# Designing a minibinder against a Microbacterium helix-turn-helix protein

The target is a helix-turn-helix protein from Microbacterium, or possibly one domain of it.

Target sequence: MPRPPASITDPQSAQKAARLGGLLGAARRSVGISQQRLAEQAGVSIGSVAKLEAGRNPEPGFFLVARVVSALSHAMSAPKRSALQADVHAFFQQ

Starting binder, 71 residues: SDEEAAKLAILFHAAIHGKPFSIKDYRKSVEKEGVSKKEKILLLKVLLKEFPENLSEEEKEKLRKELAALQ

The site on the target spans helical residues around Leu20, from Phe62 to His74 and from Leu84 to Phe92, plus the loop from Asn57 to Gly61. All structures and binding outcomes here are computed from models, not measured. Each mutant alters the working design, the best binder so far.

## Mutant 1

Q: What does changing Val30 to Phe in the binder's second helix do?

A: Predicted affinity falls. Valine rests against target Phe63, whereas phenylalanine hardly reaches it. The larger ring probably cannot settle where valine fits.

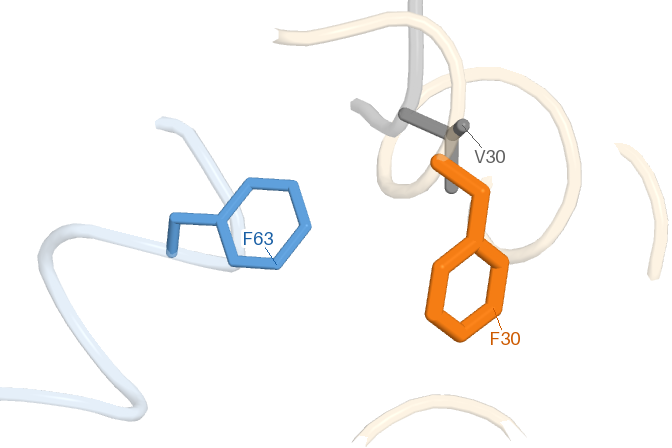
Val30 to Phe beside target Phe63, with the old side chain gray, the new one orange and target residues blue. In every panel, a dashed line is a polar contact in that particular model; the discussion ignores those that don't recur across predictions.

## Mutant 2

Q: How does the binder fare with Ala6 to Leu in the first helix and Val46 to Thr in the third?

A: Predicted affinity is essentially unchanged. Leucine meets target Phe62, which alanine only grazes, while neither residue at position 46 holds a target contact. Binder His17 and Ser29 lose hydrogen bonds to the target backbone, perhaps offsetting the added packing.

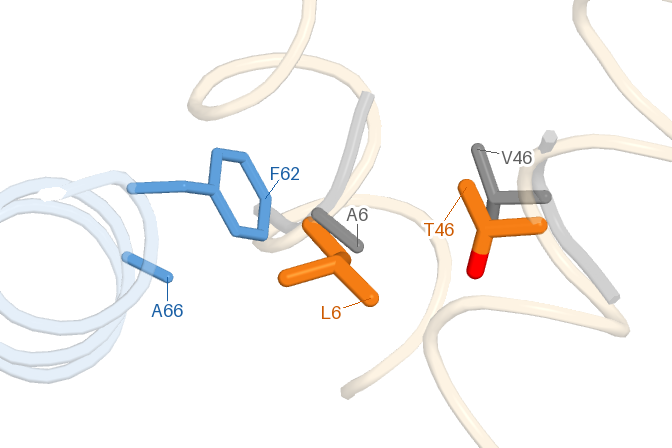
Ala6 to Leu and Val46 to Thr, with target Phe62 and Ala66.

## Mutant 3

Q: What follows from His13 to Tyr and His17 to Phe, both in the first helix?

A: The pair comes out behind in the prediction. Tyr13 keeps the contact with target Phe62, and Phe17 still lies against target Glu59 and Pro60. Phenylalanine cannot, however, donate histidine's hydrogen bond to the Pro60 backbone. That is a plausible cost, though the two substitutions are not tested separately.

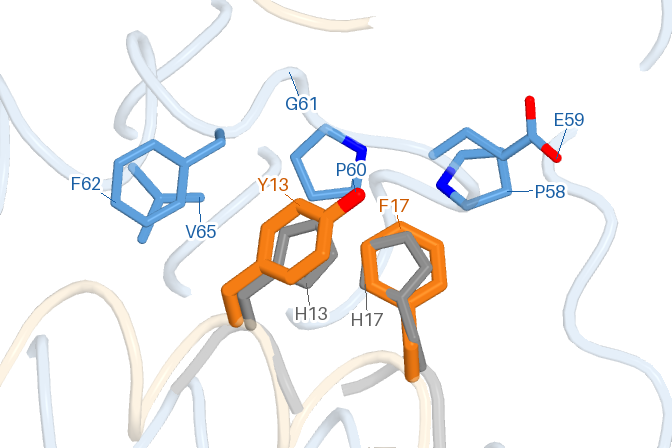
His13 to Tyr and His17 to Phe, with target Glu59, Pro60 and Phe62.

## Mutant 4

Q: What happens with Ala9 to Leu, midway along the first helix?

A: Predicted affinity falls sharply, and the model finds no reliable bound arrangement. Alanine's methyl group nestles among target Phe62, Val65 and Ala66, a space that is probably too tight for leucine.

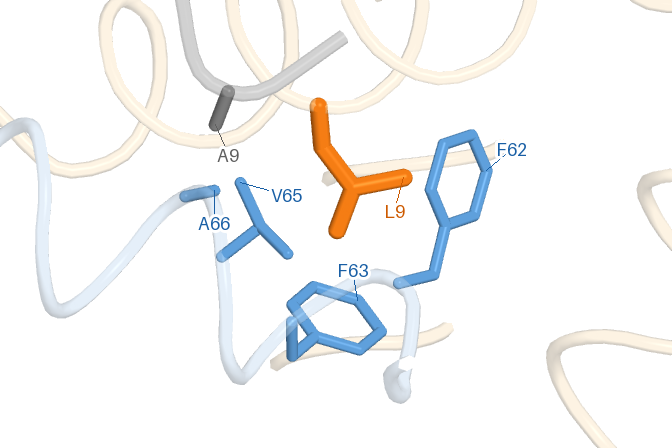
Ala9 to Leu, with target Phe62, Val65 and Ala66.

## Mutant 5

Q: How does Ser29 to Leu in the second helix compare?

A: It comes out behind in the prediction. Serine touches target Phe63 and hydrogen-bonds to the backbone of target Phe62. Leucine contacts both residues but gives up that bond, and binder His17 also loses its bond to target Pro60. Nonpolar contact seems a poor trade for these polar links.

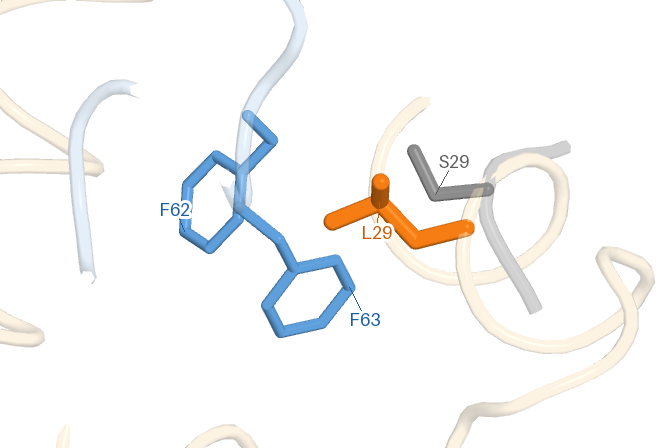
Ser29 to Leu near target Phe62 and Phe63, with the old binder overlaid on the new pose.

## Mutant 6

Q: What is the effect of Leu11 to Val in the first helix?

A: Predicted affinity holds about level. Leucine leans on target His89, while the shorter valine only brushes target Val88. Leucine's contact apparently contributes little.

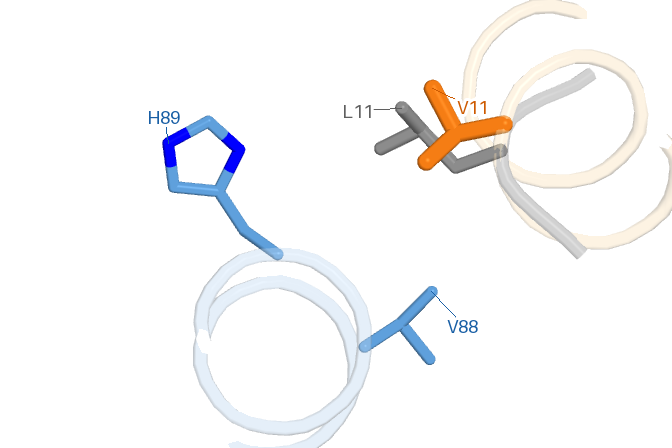
Leu11 to Val, with target Val88 and His89.

## Mutant 7

Q: Where does Ala9 to Val leave the binder?

A: Predicted affinity falls. Valine keeps target Phe62 and Ala66 but exchanges target Val65 for Val69. Binder Leu8 loses target Val88, and binder Glu33 loses its hydrogen bond to the target Phe62 backbone. Even this modest enlargement seems to shift how the helix sits.

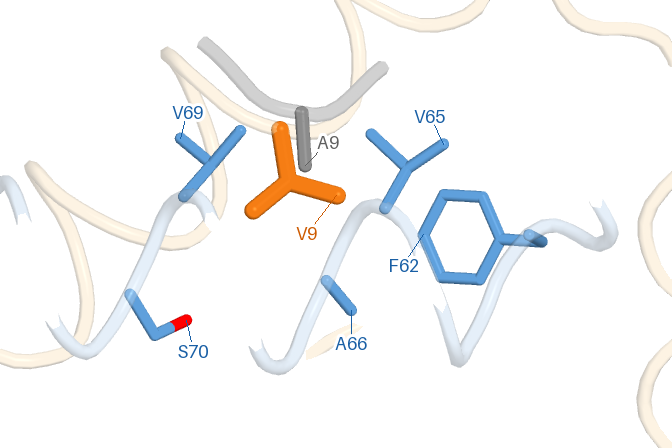
Ala9 to Val, with target Phe62, Val65, Ala66 and Val69.

## Mutant 8

Q: What comes of pairing His13 to Trp in the first helix with Ser29 to Glu in the second?

A: Predicted affinity rises, and this becomes the working design. Trp13 retains histidine's contact with target Phe62 and adds a hydrogen bond to the target Pro60 backbone, which its ring NH can donate. Glu29 preserves serine's bond to the Phe62 backbone and extends its packing to target Gly61, while binder Glu33 loses its bonds to the Phe62 and Phe63 backbone. Both new residues combine packing with hydrogen bonding, so neither can take sole credit.

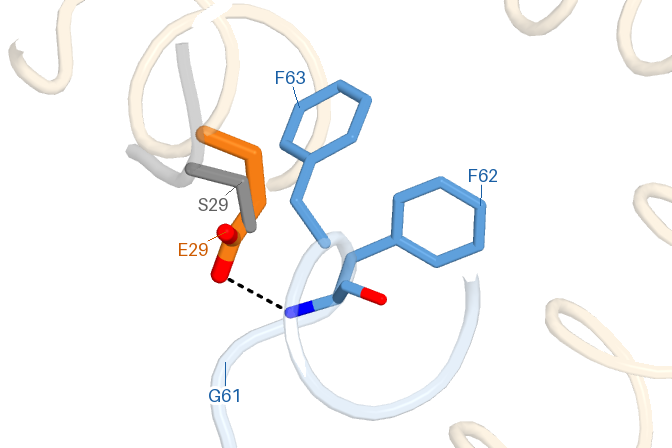
Ser29 to Glu, with target Gly61, Phe62 and Phe63.

## Mutant 9

Q: What does Ala5 to Pro do near the start of the first helix?

A: It comes out ahead in the prediction and joins the working design. Alanine touches target Ser70, while proline touches both Ser70 and Ser73. Binder Glu4 also gains a salt bridge with target Arg81. Proline is often tolerated near a helix's start, and its rigid ring may steady this end against the target.

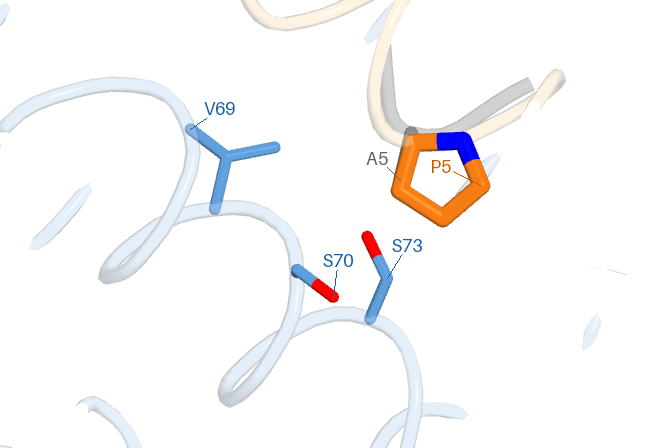
Ala5 to Pro, with target Val69, Ser70 and Ser73.

## Mutant 10

Q: How do Glu29 to Ile and Val30 to Met, neighbors in the second helix, perform together?

A: The mutant comes out far behind in the prediction. Isoleucine still meets target Phe62 and Phe63 but loses Gly61 and the bond to the Phe62 backbone. Methionine fails to hold valine's contact with Phe63. Binder Trp13 and His17 also lose their bonds to target Pro60, suggesting that the whole grip on this loop loosens.

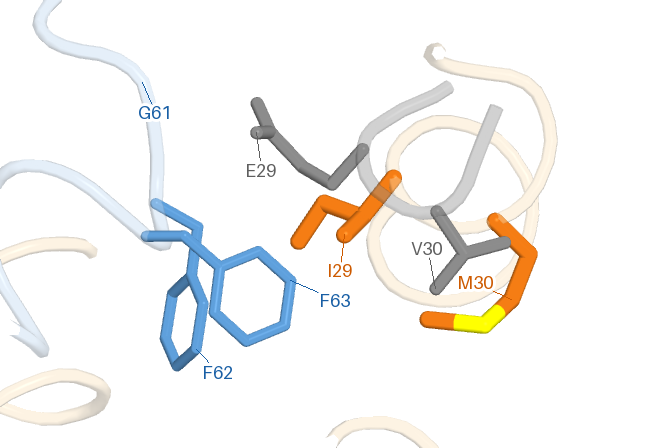
Glu29 to Ile and Val30 to Met, with target Gly61, Phe62 and Phe63.

## Mutant 11

Q: What results from Leu43 to Val in the third helix?

A: Predicted affinity falls. Both residues contact target Phe62 and Phe63, so the local contacts do not explain the drop. Binder Trp13 and His17 lose their bonds to target Pro60, hinting that leucine's length helps maintain the wider fit.

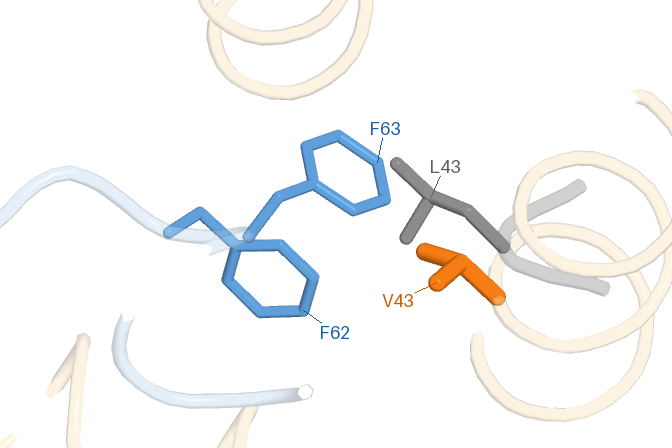
Leu43 to Val, with target Phe62 and Phe63.

## Mutant 12

Q: How does the prediction respond to Pro5 to Thr?

A: Predicted affinity falls. Threonine keeps target Ser70 but touches Val69 in place of Ser73, and the salt bridge from binder Glu4 to target Arg81 disappears. Proline's shape and rigidity may suit this helix end better.

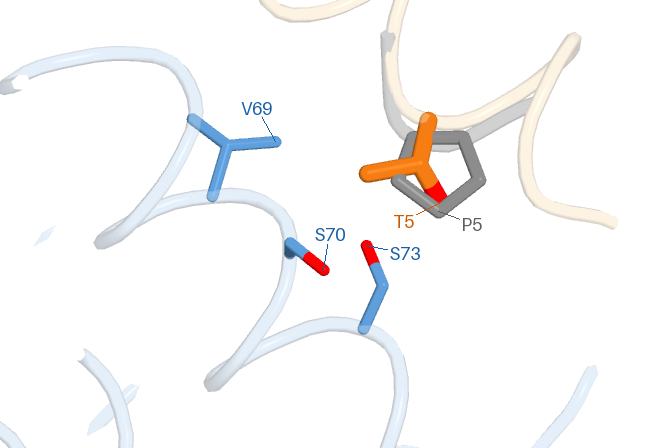
Pro5 to Thr, with target Val69, Ser70 and Ser73.

## Mutant 13

Q: What does Ala9 to Val do now that the binder carries Pro5, Trp13 and Glu29?

A: Predicted affinity falls steeply. Valine keeps all of alanine's partners and adds target Val69, yet binder Trp13 loses its bond to target Pro60 and binder Leu43 parts from target Phe63. The extra bulk probably wedges neighboring contacts apart.

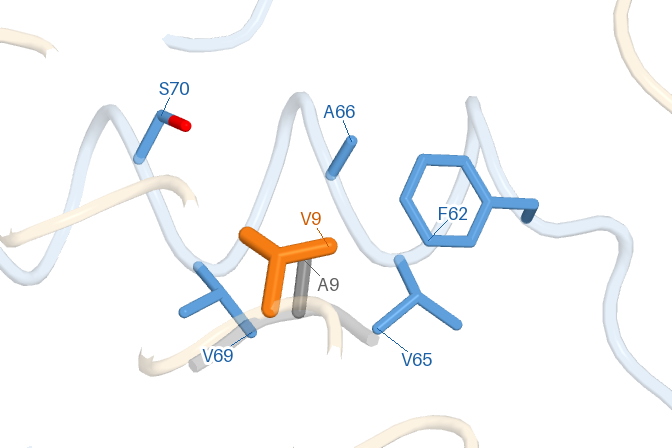
Ala9 to Val, with target Phe62, Val65, Ala66 and Val69.

## Mutant 14

Q: How does Leu11 to Glu in the first helix fare?

A: Predicted affinity rises, and the working design takes on Glu11. Where leucine only rests against target His89, glutamate also hydrogen-bonds to it and reaches target Phe92. Since valine makes little difference here, the gain likely reflects a polar partner for the histidine. It comes despite the loss of the salt bridge from binder Glu4 to target Arg81.

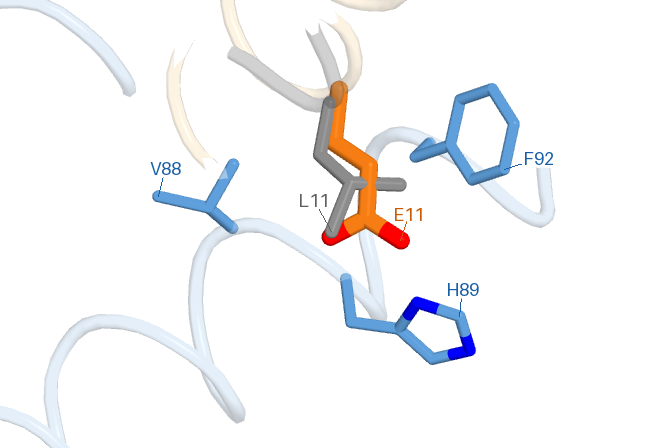
Leu11 to Glu, with target Val88, His89 and Phe92.

## Mutant 15

Q: What is the outcome of Ala9 to Met?

A: The mutant comes out far behind in the prediction, with no dependable pose. Methionine is flexible, but like leucine and valine it appears too large for alanine's niche among target Phe62, Val65 and Ala66.

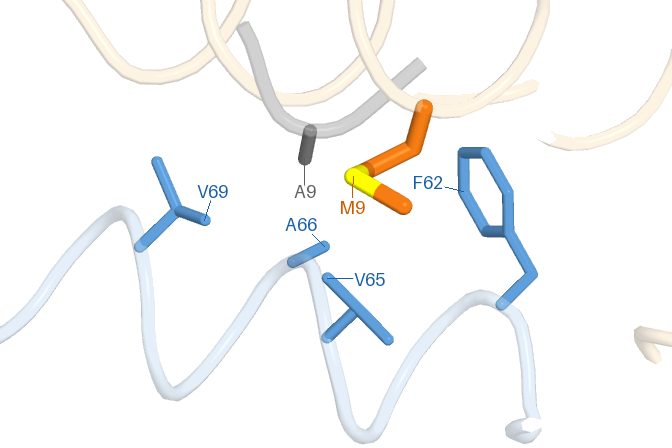
Ala9 to Met, with target Phe62, Val65, Ala66 and Val69.

## Mutant 16

Q: What if Pro5 to Ala and Trp13 to His restore two starting residues?

A: Predicted affinity falls by a wide margin. Ala5 trades target Ser73 for Val69. His13 only skims target Pro60 and Phe62, without tryptophan's backbone bond, and binder His17 loses its Pro60 bond too. The result fits the value of proline seen earlier and suggests a role for tryptophan, without isolating it.

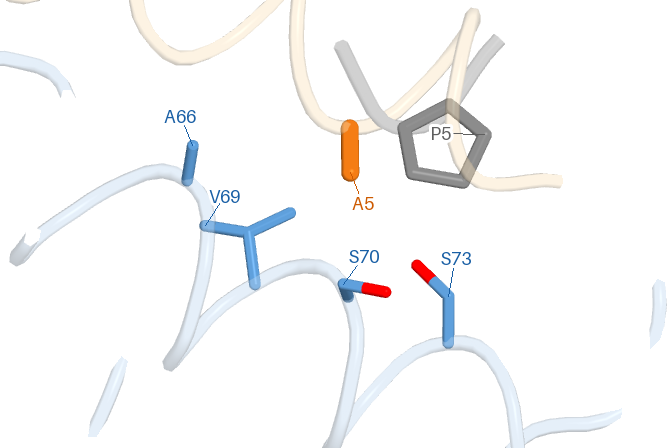
Pro5 to Ala, with target Val69, Ser70 and Ser73.

## Mutant 17

Q: How does Ile16 to Leu, late in the first helix, compare?

A: The two finish about even in the prediction, so isoleucine stays. Leucine keeps target Ala17, Leu20 and Pro60 but loses Pro58, while binder Ala15 gains a backbone hydrogen bond to target Lys16. This nonpolar patch seems to accept either isomer.

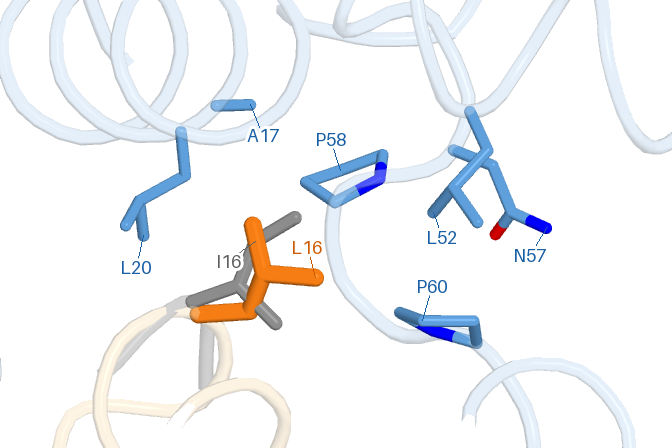
Ile16 to Leu, with target Ala17, Leu20, Pro58 and Pro60.

## Mutant 18

Q: What follows from His17 to Arg in the first helix and Glu39 to Lys in the third?

A: Together they come out behind in the prediction, and neither new residue holds a lasting target contact. Histidine's packing on target Glu59 and Pro60 is gone, along with its backbone bond. So are glutamate's contact with target Phe63 and its salt bridge with target Arg67, whose positive charge may repel lysine. Either substitution could account for the decline.

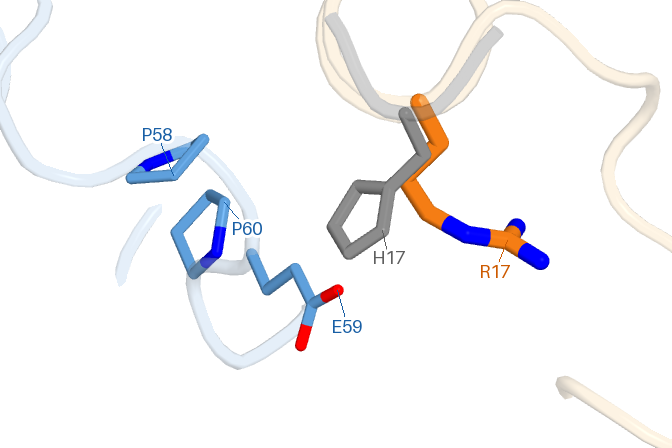
His17 to Arg, with target Pro58, Glu59 and Pro60.

## The best design

Mutant 14 is the best overall and comes out far ahead of the start in the prediction, with a confidently modeled interface. It carries Ala5 to Pro, Leu11 to Glu, His13 to Trp and Ser29 to Glu.

Final sequence: SDEEPAKLAIEFWAAIHGKPFSIKDYRKEVEKEGVSKKEKILLLKVLLKEFPENLSEEEKEKLRKELAALQ

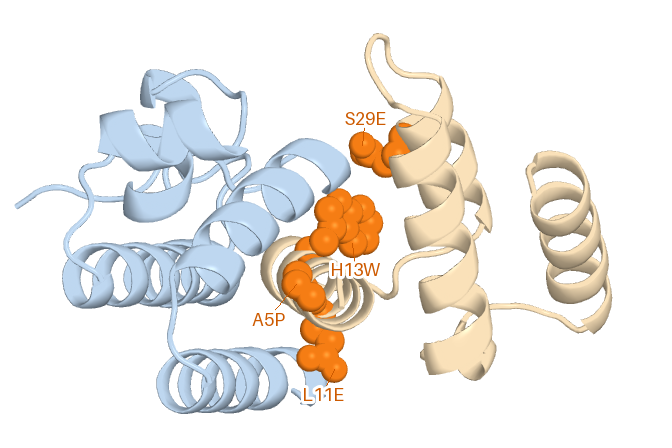
The final complex, with the target pale blue, the binder pale orange and the changed side chains as orange spheres.

## What this target wants

The binder's first helix carries much of the modeled interface. Its Leu8, Phe12, Ala15 and Ile16 cover a nonpolar surface that includes target Leu20, Val69, Val88 and Phe92, although only position 16 among them is varied. The predictions favor tiny alanine at binder position 9, proline at 5 against target Ser70 and Ser73, and glutamate at 11 to hydrogen-bond with target His89.

Around target Pro60 to Phe63, they favor side chains that both pack and hydrogen-bond to the backbone: binder Trp13, His17 and Glu29, whose support comes largely from paired substitutions. Binder Val30 and Leu43 supply aliphatic packing against target Phe63, and binder Glu39 offers a negative charge to target Arg67.

The predictions argue most strongly against enlarging binder position 9. They also disfavor bulkier residues at 30, a shorter one at 43, purely nonpolar ones at 17 or 29, and positive charges introduced together at 17 and 39.